# Editing a minibinder against a TPR repeat-containing protein

The target was a TPR repeat-containing protein from the spotted fever group, or possibly one domain of it.

Target sequence: MILQKQGRYHESLEAYRKAISLRPDEGFYYYMASQIYTDLEESKEAIEMIDKAISLSPSDIAYQNMKEHILRAFGIEQDLVDMTLEHCNNDHLTTGNNAEY

Starting binder: SAEEKVDAIMDAKDNGASDEELEELLEKLAIELVIEETGVDEDEAEEIVNAMMPEFVKNLDGVTRKHLPAFFRALLDVAKNN

All structures and outcomes described here are computed predictions, plausible but untested by experiment.

## Round 1

Binder asparagine 59 was changed to tyrosine, and aspartate 77 to histidine. Asn59, in a loop, had hydrogen-bonded to target Gln35. Asp77, on helix 4, had formed a salt bridge with target Arg23 and a hydrogen bond with Tyr29.

The variant was predicted to bind worse than the starting design, which was retained. Tyr59 reached target Met66 and His69, but His77 kept neither of the aspartate's bonds. That loss may have outweighed the new contacts, although the edits were not separated.

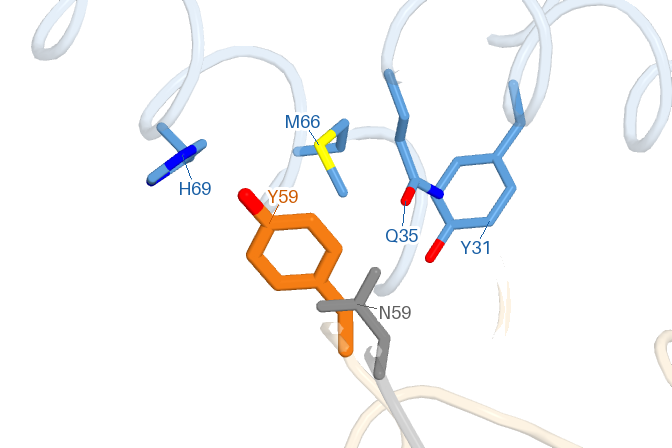
Asparagine 59 to tyrosine, with the old side chain gray, the new one orange, and target Tyr31, Gln35, Met66 and His69 blue. Only one of the repeated predictions is pictured each time, with dashes for its possible hydrogen bonds; the description keeps to bonds found in a majority of the models.

## Round 2

Binder glutamate 55, on helix 3, became arginine. The glutamate had paired with target Arg8, hydrogen-bonded to Gln35 and rested against Ile36, close to the like-charged Asp39.

Predicted binding was about the same, and the edit was dropped. Arg55 traded those contacts for a salt bridge with target Asp39, so gains and losses probably balanced.

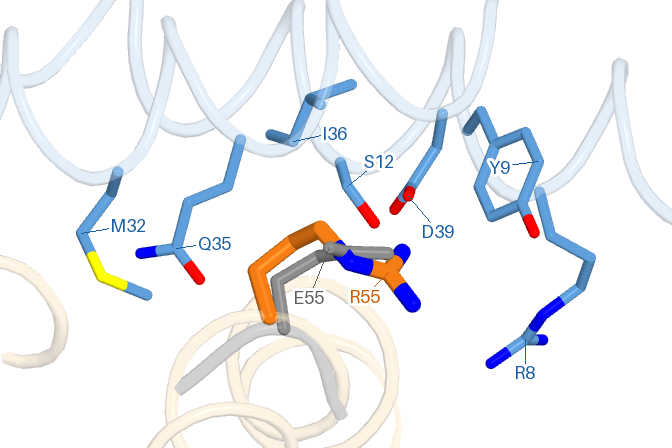
Glutamate 55 to arginine, with target Arg8, Gln35, Ile36 and Asp39.

## Round 3

This round changed binder lysine 66 to glutamate and phenylalanine 71 to isoleucine. The loop lysine had paired with target Asp60, while Phe71, on helix 4, had leaned on target Phe28.

No real change in binding was predicted, and neither edit was kept. Glu66 placed a negative charge near target Asp60, and Ile71 touched both Tyr16 and Phe28. Either both edits mattered little or their effects cancelled.

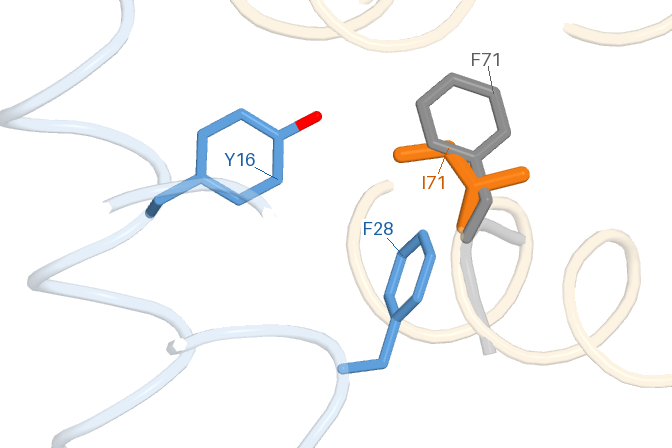
Phenylalanine 71 to isoleucine, with target Tyr16 and Phe28.

## Round 4

Binder asparagine 81, which lay against target Leu22 at the end of helix 4, was changed to aspartate.

The variant was predicted to bind about as well and was set aside. Asp81 touched target Lys18 as well as Leu22 but formed no salt bridge, which may explain why the added charge brought little.

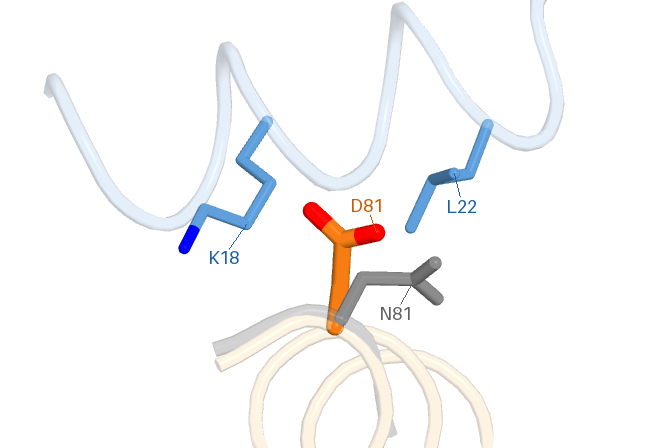
Asparagine 81 to aspartate, with target Lys18 and Leu22.

## Round 5

Binder alanine 51 to threonine was combined with glutamate 55 to arginine. Ala51, on helix 3, had touched target Glu11 and made a backbone hydrogen bond with Ser12; Glu55 had bonded to target Arg8 and Gln35.

Predicted binding again held level, leaving the starting design in place. Thr51 added a hydrogen bond to target Arg8 and contact with Ser12. Arg55 paired with target Asp39, but binder Lys58 lost that same partner, suggesting that one salt bridge merely replaced another.

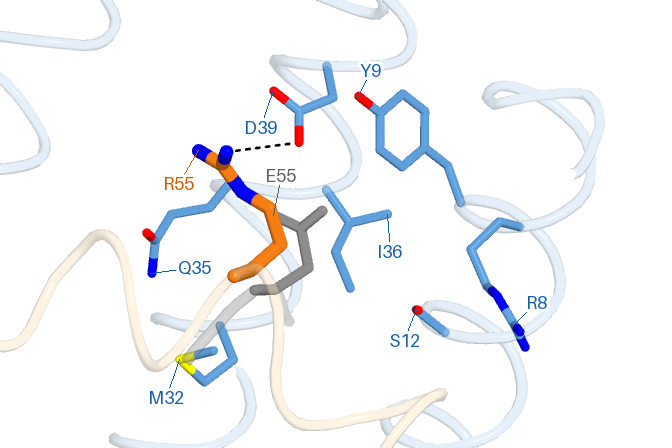
Glutamate 55 to arginine, with target Arg8, Gln35 and Asp39.

## Round 6

Binder alanine 51 became isoleucine, and asparagine 59 became glutamine. The alanine had sat by target Glu11 and Ser12, and the asparagine had hydrogen-bonded to target Gln35.

This variant was predicted to bind better and became the best design so far, carrying both edits forward. Ile51 nestled against target Glu11 and Ser12, and Gln59 preserved the bond to Gln35, although binder Glu55 lost its salt bridge with target Arg8. Fuller nonpolar packing may have helped, but neither edit can be credited alone.

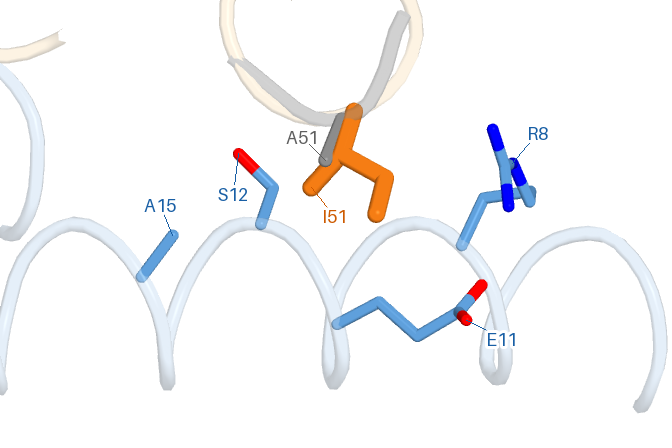
Alanine 51 to isoleucine, with target Arg8, Glu11, Ser12 and Ala15.

## Round 7

On helix 3, binder asparagine 50 was changed to aspartate and glutamate 55 to arginine. Asn50 had only grazed target Arg8. Glu55 now lay against target Tyr9 and Ile36 while bonding to Gln35.

The pair was predicted to bind worse than the best design so far and was discarded. Asp50 gained nothing. Arg55 gave up the hydrogen bonds and took target Asp39 from binder Lys58. Since this arginine had been tolerated earlier, either Asp50 or the altered surroundings could be responsible.

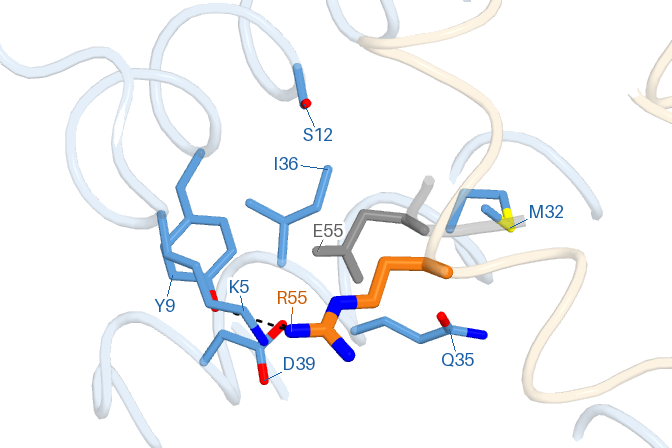
Glutamate 55 to arginine, with target Tyr9, Gln35, Ile36 and Asp39.

## Round 8

The edits were binder phenylalanine 56 to lysine and lysine 66 to phenylalanine. Phe56, on helix 3, had packed against target Phe28 and Met32, and Lys66 had paired with target Asp60.

Worse binding was predicted, so both were dropped. Neither new side chain made a firm contact, and binder Glu55 lost its hold on target Gln35 and Ile36. A charged lysine was probably a poor replacement for a ring on this hydrophobic patch.

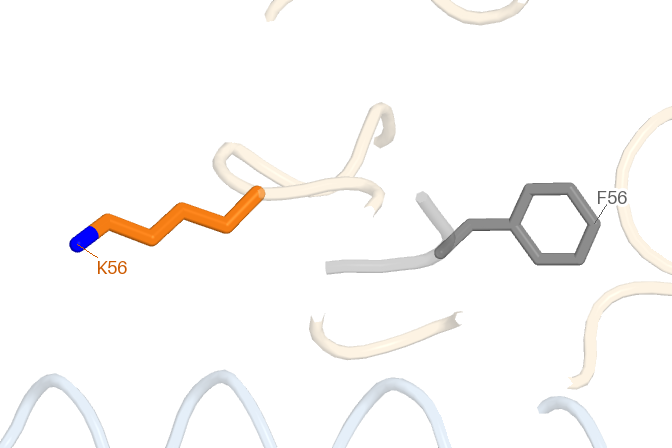
Phenylalanine 56 to lysine, with the old binder laid onto the new pose and no target residue close enough to be drawn.

## Round 9

Binder isoleucine 51, which packed against target Glu11 and Ser12, was changed to glutamate.

The model predicted worse binding, and isoleucine stayed. Glu51 kept the backbone hydrogen bond but lost the packing, and its charge was probably repelled by target Glu11.

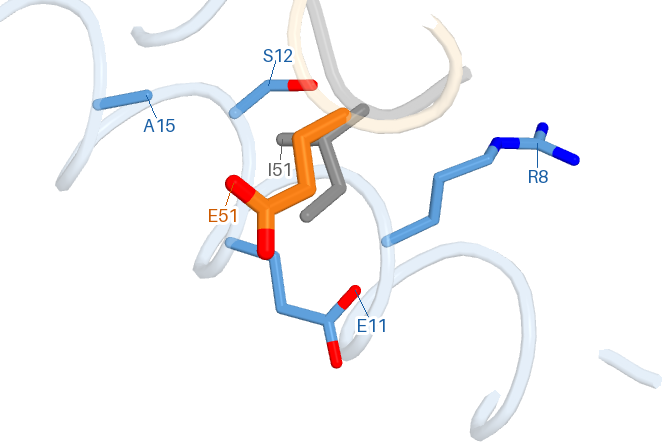
Isoleucine 51 to glutamate, with target Glu11 and Ser12.

## Round 10

Binder aspartate 77 became asparagine. The aspartate had touched target Leu22 and bonded to Arg23 and Tyr29.

This variant was predicted to bind worse and was not kept. Asn77 retained only the Leu22 contact, and backbone hydrogen bonds from binder Ile51, Met52 and Ala74 disappeared. Because the two side chains are similar in shape, the negative charge was probably what anchored this position.

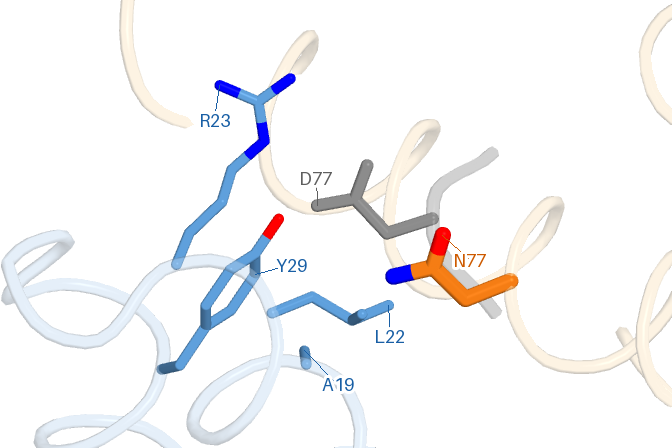
Aspartate 77 to asparagine, with target Leu22, Arg23 and Tyr29.

## Round 11

Binder glutamate 55 was changed to glutamine, and phenylalanine 56 to lysine. Together the old residues had covered target Tyr9, Phe28, Met32, Gln35 and Ile36.

Binding was predicted to be worse, and the best design so far stood. The binder shifted on the target, with Gln55 just brushing target Gln35 and Lys56 finding no stable partner. As in round 8, removing the ring was a likely cause, though it was not tested alone.

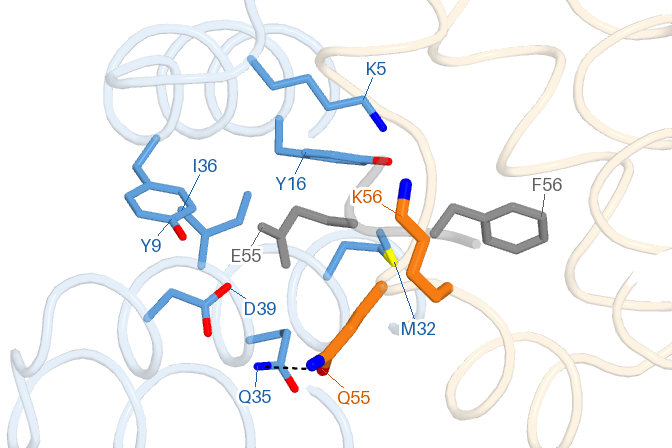
Glutamate 55 to glutamine and phenylalanine 56 to lysine, with target Tyr9, Met32, Gln35 and Ile36.

## Round 12

Binder glutamate 47, on helix 3, became tryptophan. It had paired with target Arg8 while lying near the like-charged Glu11.

Predicted binding was essentially unchanged, so glutamate remained. Trp47 rested on target Glu11, and removing an attraction and a repulsion together may have left little net effect.

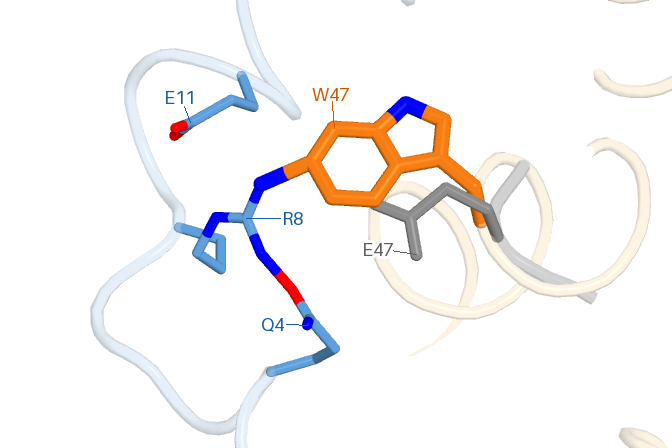
Glutamate 47 to tryptophan, with target Gln4, Arg8 and Glu11.

## Round 13

Binder isoleucine 51, in contact with target Glu11 and Ser12, was changed to tyrosine.

The tyrosine variant was predicted to bind worse and was dropped. Tyr51 kept the backbone bond and the Glu11 contact but no longer packed against target Ser12. Although binder Gln59 gained a hydrogen bond to target Tyr31, the bulky ring apparently fitted less well than isoleucine.

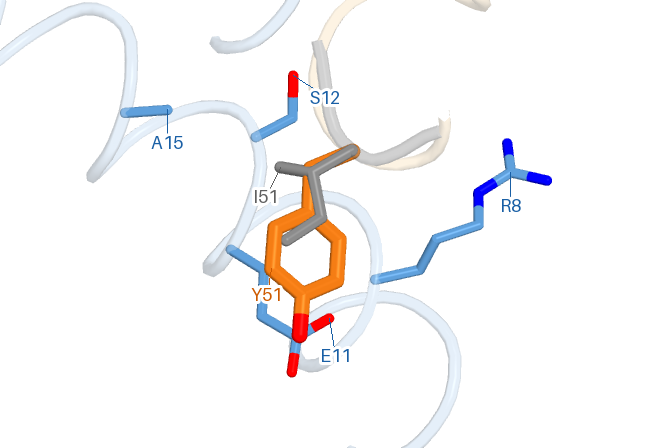
Isoleucine 51 to tyrosine, with target Glu11, Ser12 and Ala15.

## Round 14

Binder glutamate 55 became tyrosine. The glutamate had touched target Tyr9 and Ile36 and made both side-chain and backbone hydrogen bonds with Gln35.

Worse binding was predicted, and glutamate stayed. Tyr55 packed more widely, reaching target Ser12, but lost the side-chain bond to Gln35. Unlike arginine, it offered no salt bridge in exchange, and packing alone seemed not to compensate.

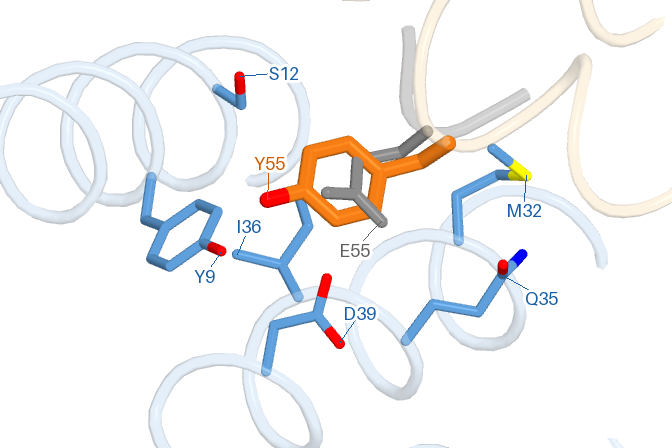
Glutamate 55 to tyrosine, with target Tyr9, Ser12, Gln35 and Ile36.

## Round 15

Binder glutamate 55 to aspartate was combined with arginine 73 to glutamate. Glu55 had bonded to target Gln35, and Arg73, on helix 4, had lain against the like-charged target Arg23.

The combination was predicted to bind worse and was discarded. Glu73 formed a salt bridge with target Arg23, but Asp55 scarcely reached Gln35, and binder Lys58 and Asp77 lost their bonds to target Asp39 and Tyr29, respectively. Aspartate may have been too short, though Glu73 could also have disturbed Asp77.

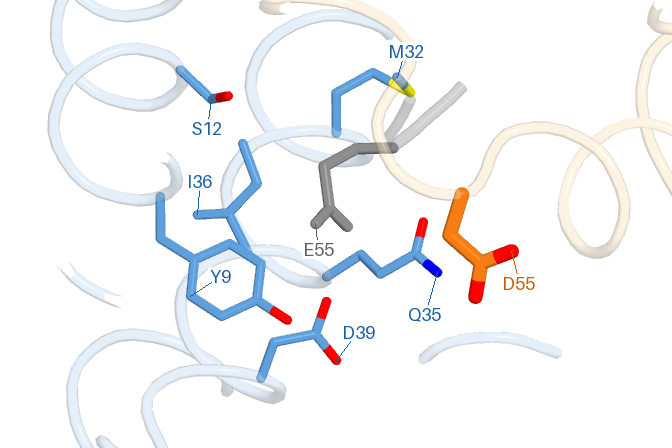
Glutamate 55 to aspartate, with target Tyr9, Gln35, Ile36 and Asp39.

## Round 16

Binder lysine 66 and arginine 73 were each changed to alanine. They had contacted target Asp60 and Arg23, respectively.

The variant was predicted to bind about equally well and was not adopted. Both contacts largely vanished, suggesting that neither side chain was essential, although relief of the arginine repulsion could have masked the lost salt bridge.

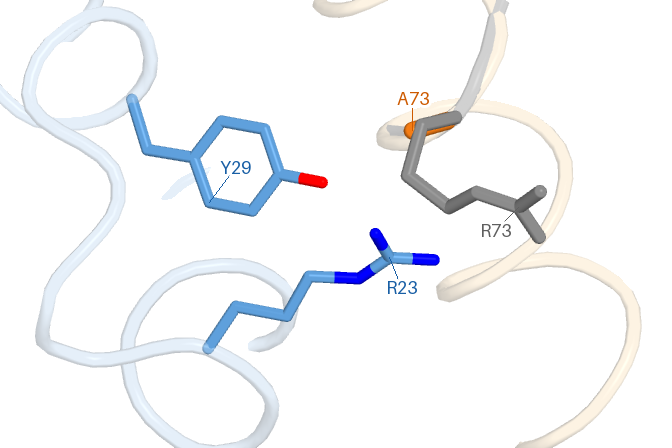
Arginine 73 to alanine, with target Arg23 and Tyr29.

## Round 17

Binder alanine 70, which touched target Phe28 from helix 4, was changed to glycine.

The edit was predicted to improve binding and was kept. Gly70 made only faint contact with target Phe28 and Tyr29, while binder His67 gained contact with target Tyr31. Removing the methyl group may have let the helix settle better, but the contacts do not fully explain the gain.

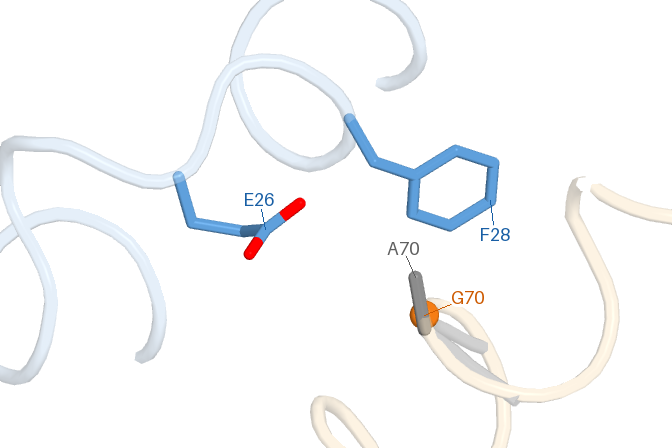
Alanine 70 to glycine, with target Glu26 and Phe28.

## What this target wants from a binder

The best design overall carried Ile51, Gln59 and Gly70. It was predicted to bind far better than the starting design, with a confidently modelled interface.

Final binder: SAEEKVDAIMDAKDNGASDEELEELLEKLAIELVIEETGVDEDEAEEIVNIMMPEFVKQLDGVTRKHLPGFFRALLDVAKNN

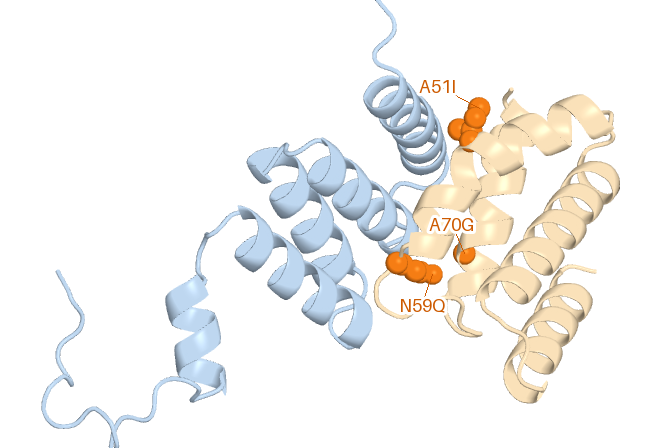
The final complex, with the target pale blue, the binder pale orange, and side chains that differ from the start as orange spheres.

On binder helix 3, the predictions favored a branched nonpolar side chain at 51, against target Glu11 and Ser12, and glutamate at 55, bonded to target Gln35. They also favored keeping Phe56 on target Phe28 and Met32. Binder Met52, against target Ala15 and Tyr16, and Lys58, paired with target Asp39, contributed contacts but were never edited. Glutamine suited loop position 59, where it finally rested on target Tyr31.

On binder helix 4, the predictions favored glycine at 70 and a negatively charged aspartate at 77, bonded to target Arg23 and Tyr29. Binder His67 and Phe71 covered target Phe28. Binder positions 47, 66, 71, 73 and 81 each tolerated at least one edit.

The predictions argued against a negative charge or bulky ring at 51, tyrosine at 55 and loss of the charge at 77. On the weaker evidence of paired edits, they also disfavored aspartate or glutamine at 55 and lysine at 56.